The target is a DUF4259 domain-containing protein from Primorskyibacter.

Target sequence: MGAWGIGIFDNDDAADFLGEYEAGGVGAVIEAFEDVIASASAGYVDADVGAIGLAAAEIVGTSLGQPSDDLGEDERNVIRLHEADVAGSADARGLAPRTVDVVVTDDGTSELYDMWTESDSLAEWLGVVNGLRERLNGGTL

Starting minibinder: RFSAAFLRRQIQRLADKLFIEPRISPDEYYRYLYYPPPGLSSRVRRAIRRFARYVAEYREYLRLYYNR

Backbone model:
């Protein structure tokens, strides 16, 4: 498992999503969230959908002025390209925390959560994702 | 180091997804895994890669289990 690390962008799915975001802006972010929510309604969230949803949520958190300490400069530069549109999107701000909650739900509906449950690093990964979840709240309450 | 139960469940789920809806043949599966055409859906490509990964890990589980 640990070849990819526990960070939000420490996987190919999230890294590829930055390219989709660069091209599609806030629309790509909203589509990522909607894909997670639709997959959950259909009964199971595939691991790539979950990883892309968390990447989109990190983009929202960073756009609201709450970047992860783990972001590289290249990632921050890409996020900056549509930052104002993301921060100004009520849909993105509302869907981001819902998406994170879906991906980390311990009810057998998230492939990504189930994968991390099989590892020795679940607690560390949840620490990263819960930090993201808290940063999303830091701009909202 | 996925458990055997997790691997069997994910292998079956992804097999249903790939070989029943949408229906790809075993020959197409191997072509798409190694030589993905430019028009192949990213979601289909990713599902193929995860299926291949889980199968490889399950084979390794079986190898270690039977070697005790």
């Amino acid at each position: 498992m640990g070849a990819w690390g526990i960070g939000i962008f420490d996987n190919d799915d999230a890294a590829d999503f930055l390219g989709e975001y660069e091209a599609g802006g806030v629309g790509a972010v909203i589509e990522a969230f909607e894909d997670v929510i639709a997959s959950a309604s259909a009964g199971y969230v595939d691991a790539d959908v979950g990883a892309i949803g968390l990447a989109a949520a990190e983009i929202v958190g960073t756009s609201l002025g709450q970047p992860s300490d783990d972001l590289g400069e290249d990632e921050r530069n890409v996020i900056r390209l549509h930052e104002a549109d993301v921060a100004g999107s009520a849909d993105a701000r509302g869907l981001a925390p819902r998406t994170v909650d879906v991906v980390v739900t311990d009810d057998g509906t998230s492939e990504l959560y189930d994968m991390w449950t099989e590892s020795d690093s679940l607690a560390e990964w949840l620490g990263v994702v819960n930090g993201l979840r808290e940063r999303l709240n830091g701009g909202t309450l | 180091r996925f458990s055997a139960a997790f691997l069997r469940r994910q292998i079956q789920r992804l097999a249903d997804k790939l070989f029943i809806e949408p229906r790809i043949s075993p020959d197409e599966y191997y072509r798409y895994l190694y030589y993905p055409p430019p028009g192949l859906s990213s979601r289909v490509r990713r599902a193929i890669r995860r299926f291949a990964r889980y199968v490889a890990e399950y084979r390794e589980y079986l190898r270690l289990y039977y070697n005790r």

All structures here are computed models, and the binding outcomes drawn from them are predictions, not measurements.

## Step 1: K17R

Lys17, in the binder's first helix, forms a salt bridge with target Asp46. With arginine there, the design ranks worse than its parent, the best design so far, which stays in place until a variant outranks it. The bridge persists, so the contacts do not explain the drop.

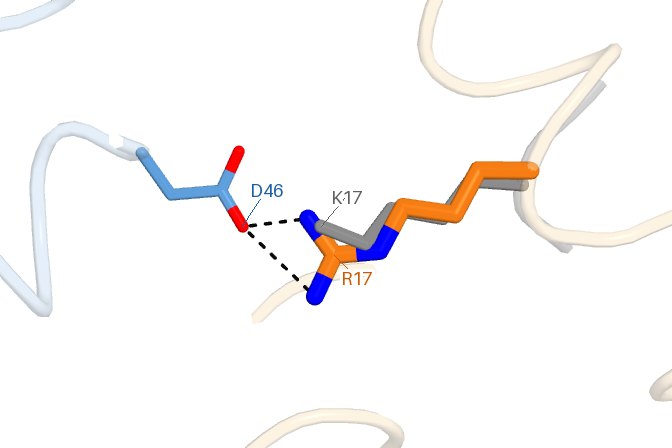
K17R beside target Asp46, with the old side chain gray, the new one orange and the target's residues blue. Dashes in these pictures mark polar contacts in a single prediction; the text goes by what most predictions agree on, which may be fewer bonds.

## Step 2: Q10P

Binder Gln10 hydrogen-bonds to target Tyr44 and rests against Glu111. Computed binding falls sharply with proline, and the binder cannot be placed reliably. Proline lacks the side-chain amide and probably also distorts helix 1.

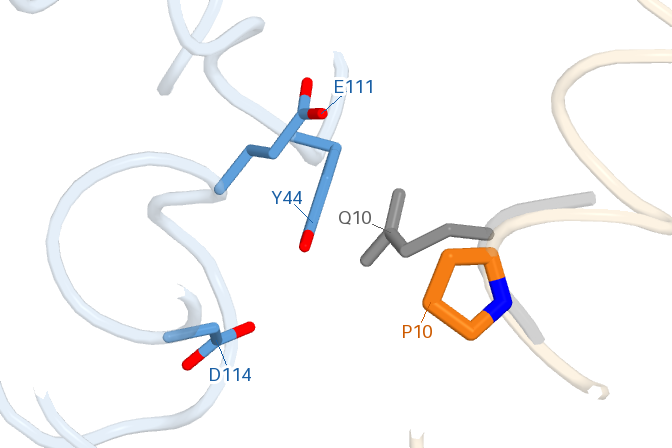
Q10P overlaid on the parent's pose, near target Tyr44, Glu111 and Asp114.

## Step 3: R46M

In binder helix 3, Arg46 forms salt bridges with target Asp13 and Asp48. The methionine variant ranks lower, and its placement is uncertain. A nonpolar side chain is presumably a poor partner for these carboxylates.

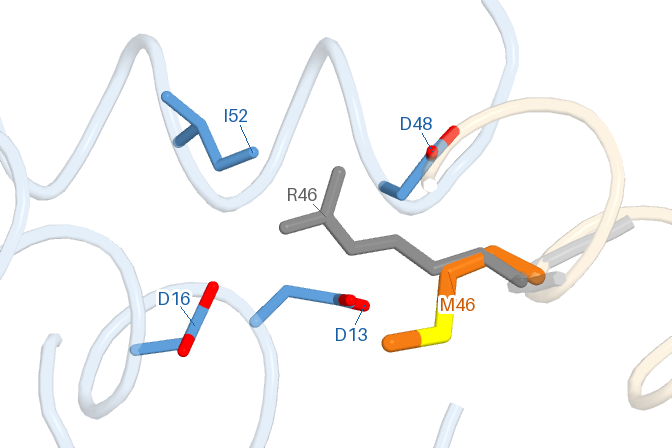
R46M among target Asp13, Asp16, Asp48 and Ile52.

## Step 4: Q10L

Leucine replaces Gln10, the partner of target Tyr44 and Glu111. The variant is predicted to bind far worse and has no dependable pose. Since leucine suits a helix, the likely cause is the loss of glutamine's polar amide.

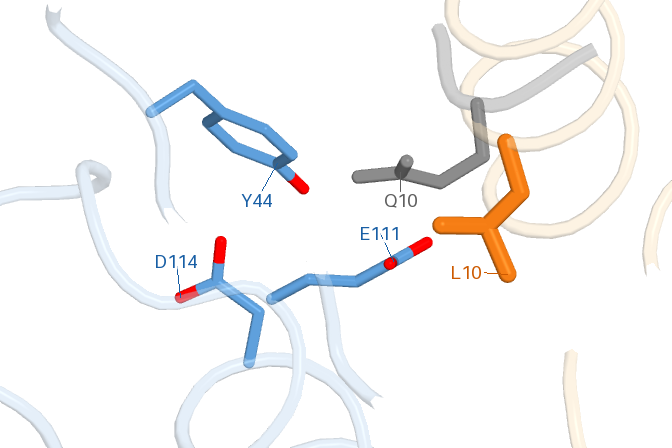
Q10L with target Tyr44, Glu111 and Asp114.

## Step 5: R46K

Arg46, which bridges target Asp13 and Asp48, becomes lysine. The ranking is about the same, and the parent stays. Lysine touches both aspartates but bridges only Asp13, suggesting that this position's bridge to Asp48 is dispensable.

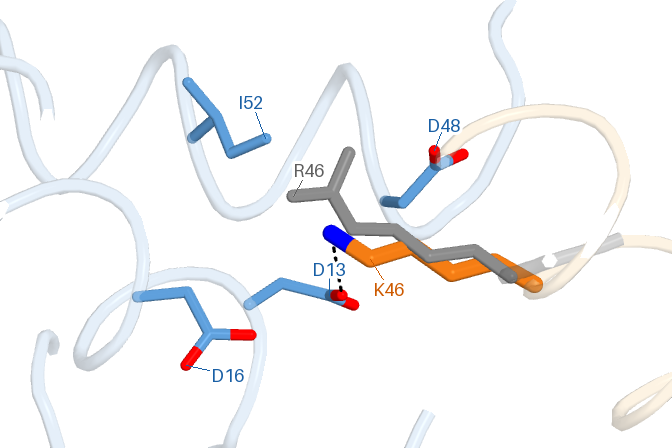
R46K with target Asp13, Asp16, Asp48 and Ile52.

## Step 6: S3A/F6M/R50P

Binder Ser3 hydrogen-bonds to target Glu118, Phe6 lies against Asp114, Met115 and Glu118, and Arg50 bridges Asp46, Asp48 and Glu111. The triple mutant ranks far worse, without a reliable binding mode. Proline may disrupt helix 3, but the mutations' effects cannot be separated.

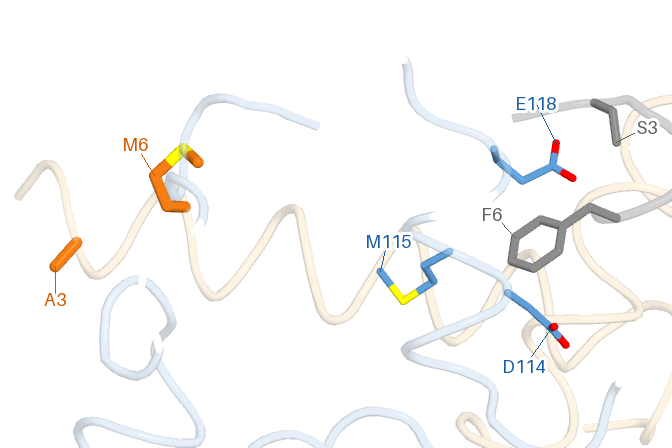
F6M and S3A overlaid on the parent's pose, near target Asp114, Met115 and Glu118.

## Step 7: R43P/R46F/R53M

In binder helix 3, Arg43 bridges target Asp46 and Asp48, Arg46 bridges Asp13 and Asp48, and Arg53 only grazes Met1 and Met115. Computed binding goes down, and the new contacts are uncertain. Lost positive charge and a helical proline are both plausible causes.

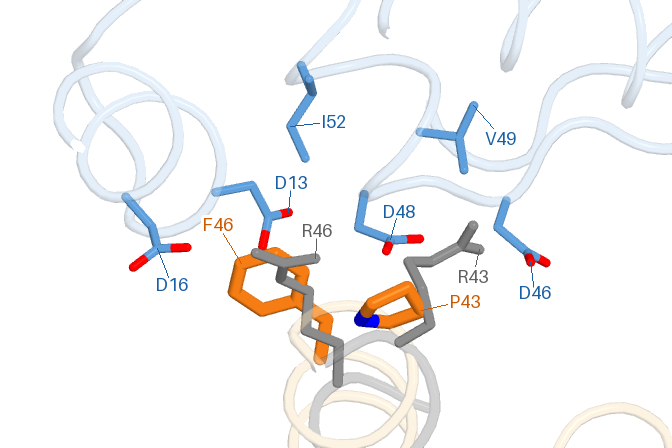
R46F and R43P near target Asp13, Asp46, Asp48 and Val49.

## Step 8: F2Y/R13L/R53W

Binder Phe2 rests on target Met115 and Glu118, Arg13 lies against Tyr44 and bridges Asp46 and Glu111, and Arg53 brushes Met1 and Met115. This combination ranks far lower and yields no trustworthy complex. Losing Arg13's salt bridges may contribute, although this step does not isolate that loss.

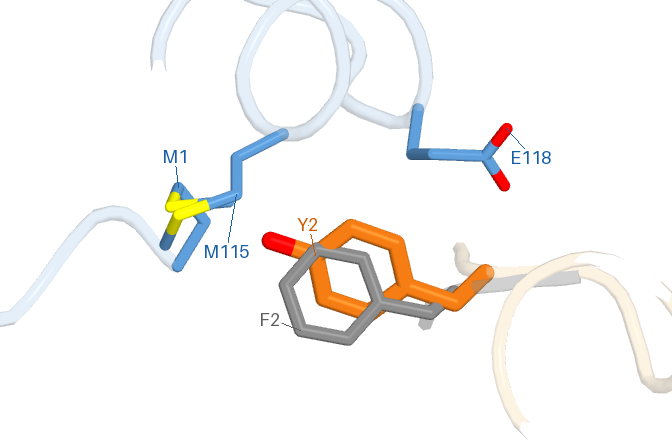
F2Y overlaid on the parent's pose, near target Met1, Met115 and Glu118.

## Step 9: F2K

Lysine replaces Phe2, the binder loop residue covering target Met115 and Glu118. Predicted binding is far worse, with no settled pose. A possible charge pair with Glu118 apparently cannot substitute for the ring's packing.

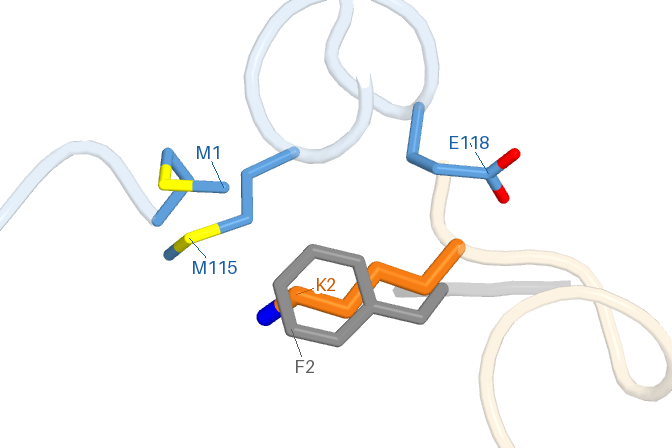
F2K superimposed on the parent, with target Met1, Met115 and Glu118.

## Step 10: F6Y

This mutation adds a hydroxyl to Phe6, which sits against target Asp114, Met115 and Glu118. The design ranks far worse and cannot be positioned with confidence. The hydroxyl may crowd the site or be costly to bury.

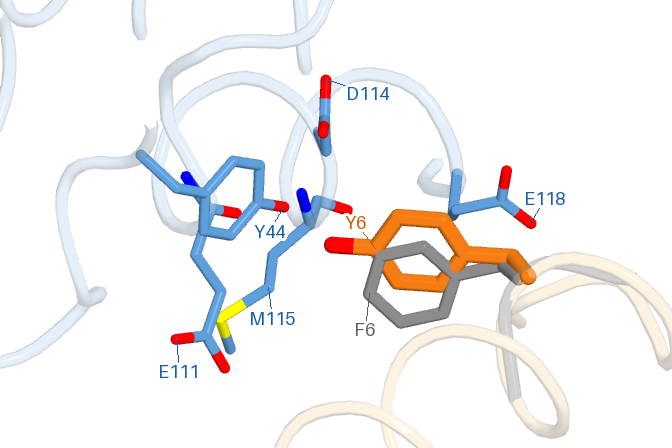
F6Y overlaid on the parent's pose, among target Tyr44, Glu111, Asp114, Met115 and Glu118.

## Step 11: R1L/F2L/F6L

Binder Arg1 scarcely reaches target Glu118, while both phenylalanines contact Met115 and Glu118. With three leucines, computed binding drops steeply and the pose is unresolved. Hydrophobicity alone may not replace the rings, though no single mutation can be blamed.

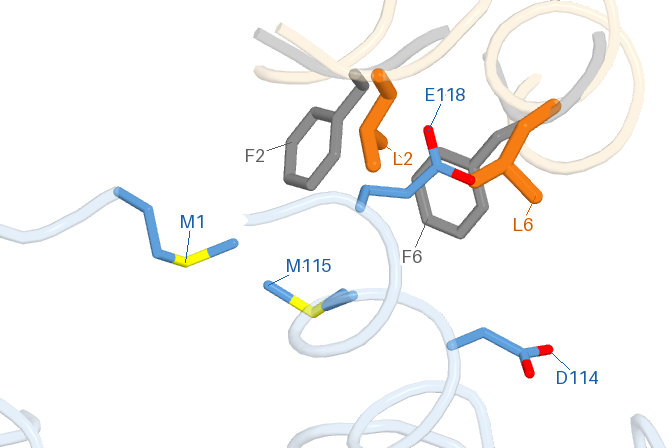
F6L and F2L superimposed on the parent, with target Met1, Asp114, Met115 and Glu118.

## Step 12: R43D

Binder Arg43 bridges target Asp46 and Asp48 and touches Val49. Reversing its charge gives a design that ranks worse and lacks a dependable pose. Repulsion from the two target aspartates is the likely reason.

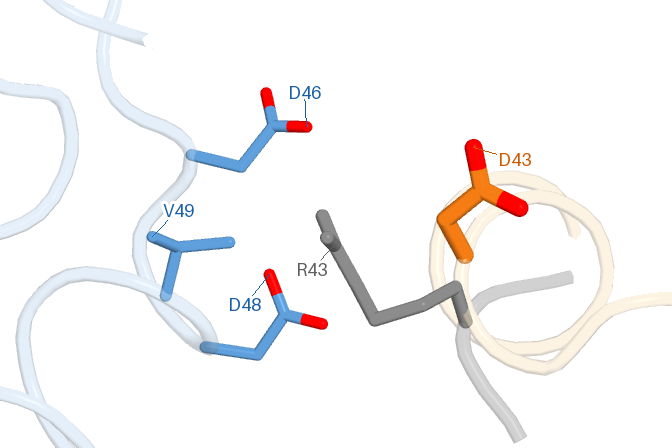
R43D with target Asp46, Asp48 and Val49.

## Step 13: R46S

Serine replaces Arg46, the salt-bridge partner of target Asp13 and Asp48. The variant is predicted to bind better and becomes the parent. Ser46 hydrogen-bonds to Asp13 and still touches Asp48. Nearby, binder Arg43 gains packing against target Asp48, while Arg50 gains contact with target Ala47 and loses its bridge to Asp46. Taken with the methionine and lysine results, this suggests that the position prefers a polar side chain, and that a small one lets its neighbors settle closer.

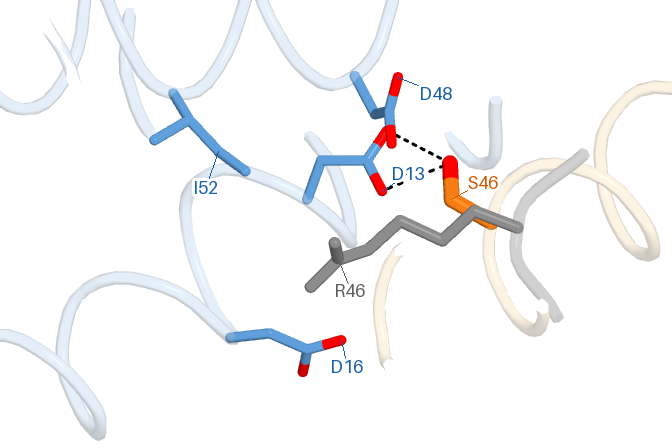
R46S with target Asp13, Asp16, Asp48 and Ile52.

## Step 14: R23G

Arg23 lies in a binder loop and makes no lasting contact with the target. The glycine variant ranks higher and is carried forward. Gly23 makes no lasting contact either, so the interface offers no explanation, though glycine might ease the loop's geometry.

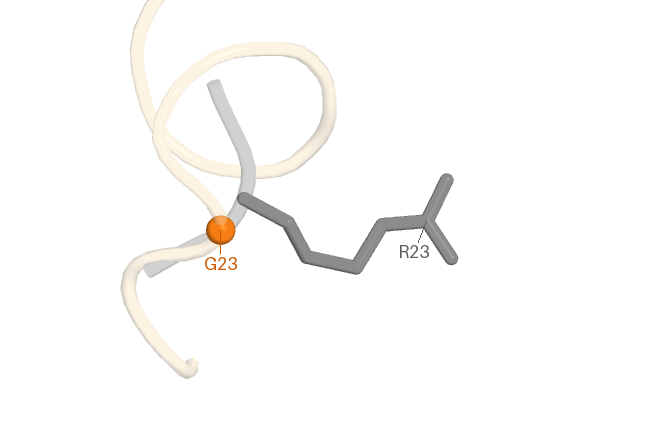
R23G, with no target residue close enough to draw.

## Step 15: R13K

Binder Arg13 rests on target Tyr44 and bridges Asp46 and Glu111. With lysine, the design ranks far lower and has no reliable placement. Charge alone seems insufficient: arginine's flat, branched guanidinium can probably engage several partners in a way that lysine's amine cannot.

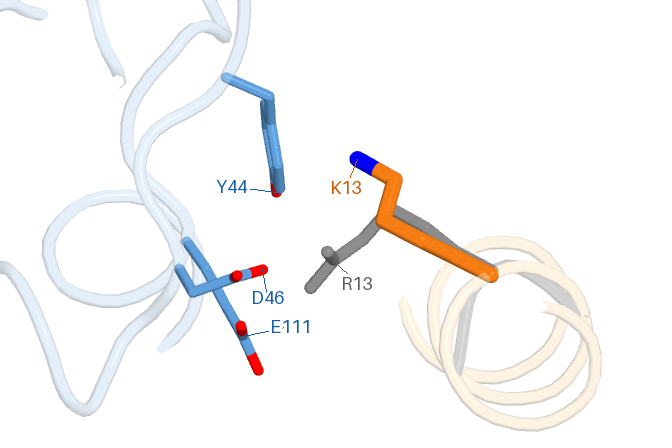
R13K overlaid on the parent's pose, near target Tyr44, Asp46 and Glu111.

## Step 16: Q10Y/K17H/R50W

Binder Gln10 hydrogen-bonds to target Tyr44, and Lys17 pairs with Asp46. Arg50 now bridges target Asp48 and Glu111 and also touches Met1 and Ala47. The variant is predicted to bind far worse, with its contacts undefined. Together, the three rings probably remove charge pairing and crowd a polar site.

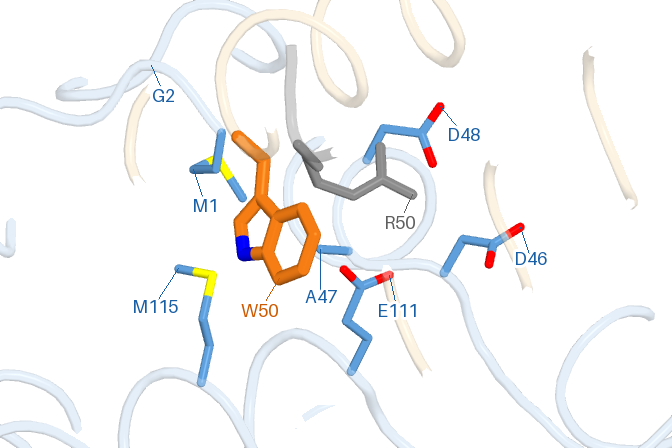
R50W superimposed on the parent, near target Met1, Ala47, Asp48 and Glu111.

## Step 17: S42P/F51L/Y66R

None of these residues in binder helix 3 touches the target consistently. Computed binding is essentially unchanged, so the parent is retained. The new residues also lack steady contacts. Elsewhere, binder Arg50 regains its bridge to target Asp46 and Arg49 loses one to Asp13, changes that may offset each other.

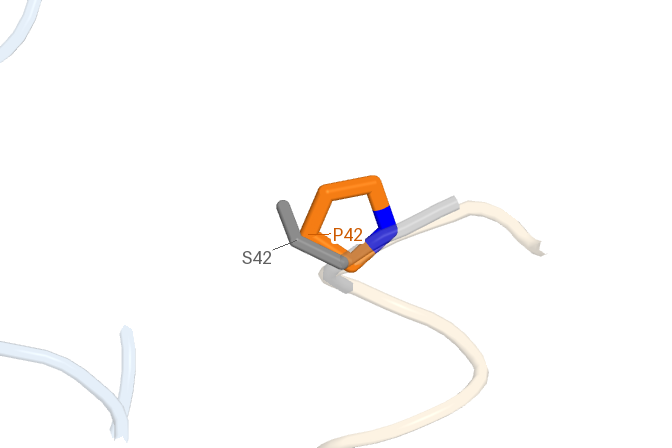
S42P, with no target residue near enough to show.

## Step 18: D27R

Asp27, in binder helix 2, has no regular target partner. The arginine variant ranks level with the parent and is not kept. Arg27 finds no partner either, suggesting that extra positive charge does little at this position.

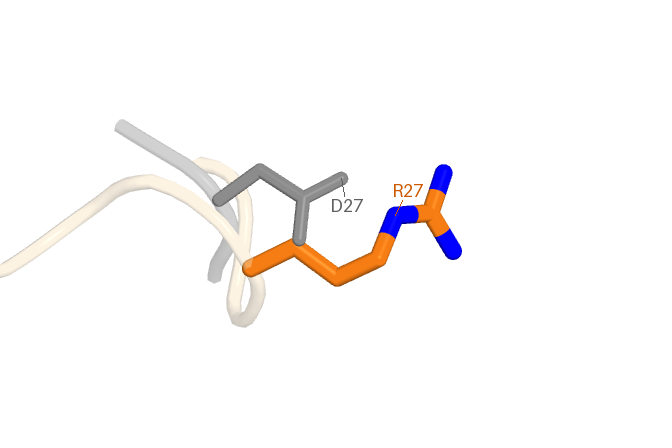
D27R, with no target residue within drawing range.

## Step 19: R9K/Q12A/S25T

Binder Arg9 lies against target Tyr44, hydrogen-bonds to the Gly108 backbone and bridges Asp114. Gln12 in binder helix 1 and Ser25 in a loop have no persistent target contacts. The variant ranks better, and all three mutations are kept. Lys9 preserves the Tyr44 and Gly108 contacts but loses the bridge, while Ala12 and Thr25 gain none. The contacts do not account for the gain, and no one mutation can be credited.

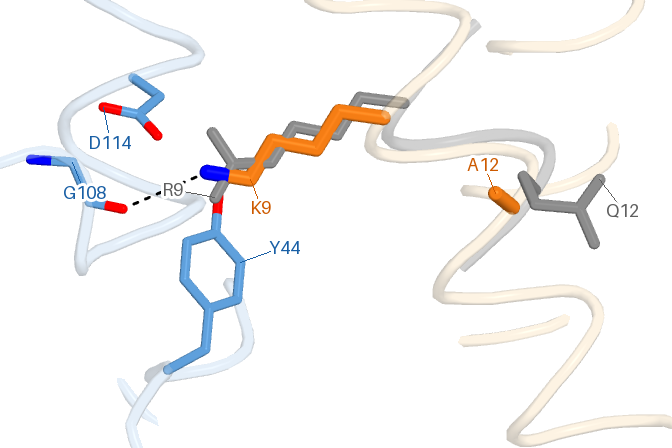
R9K and Q12A with target Tyr44, Gly108 and Asp114.

## The final design

The best design carries R9K/Q12A/R23G/S25T/R46S. It ranks far better than the start, and its interface is modeled with confidence.

Final sequence: RFSAAFLRKQIARLADKLFIEPGITPDEYYRYLYYPPPGLSSRVRSAIRRFARYVAEYREYLRLYYNR

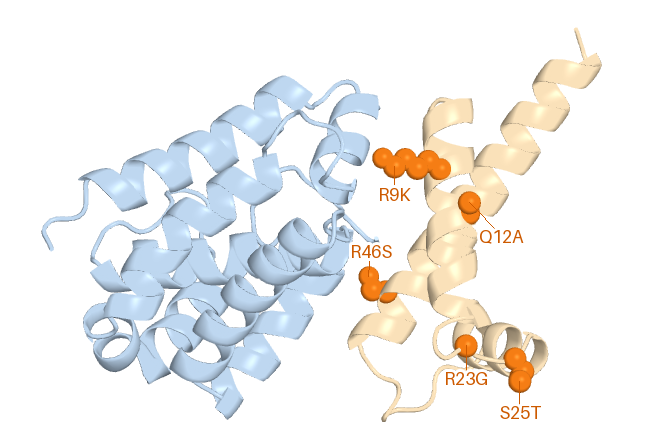
The final complex, with the target pale blue, the binder pale orange and side chains that differ from the start as orange spheres.

## What this target wants

The predictions favor well-placed positive charges against this acidic surface. Binder Arg13, Lys17, Arg43 and Arg50 engage the target cluster of Asp46, Asp48 and Glu111, while Arg49 pairs with target Asp12. Side-chain shape matters too, with arginine preferred at binder position 13 and lysine at 17.

They also favor phenylalanine at binder positions 2 and 6, over target Met115 and Glu118, glutamine at 10 to hydrogen-bond with target Tyr44, and a small polar serine at 46 beside target Asp13. Binder Ser3, Lys9 and Tyr54 add hydrogen bonds to target Glu118, Gly108 and Glu111, respectively, though none is tested alone.

The binder changes to avoid, by these predictions, are lysine at 2 or 13, tyrosine at 6, leucine or proline at 10, arginine at 17, a negative charge at 43 and a nonpolar side chain at 46. Positions outside the interface also deserve attention, since glycine at 23 raises computed binding without any steady contact with the target.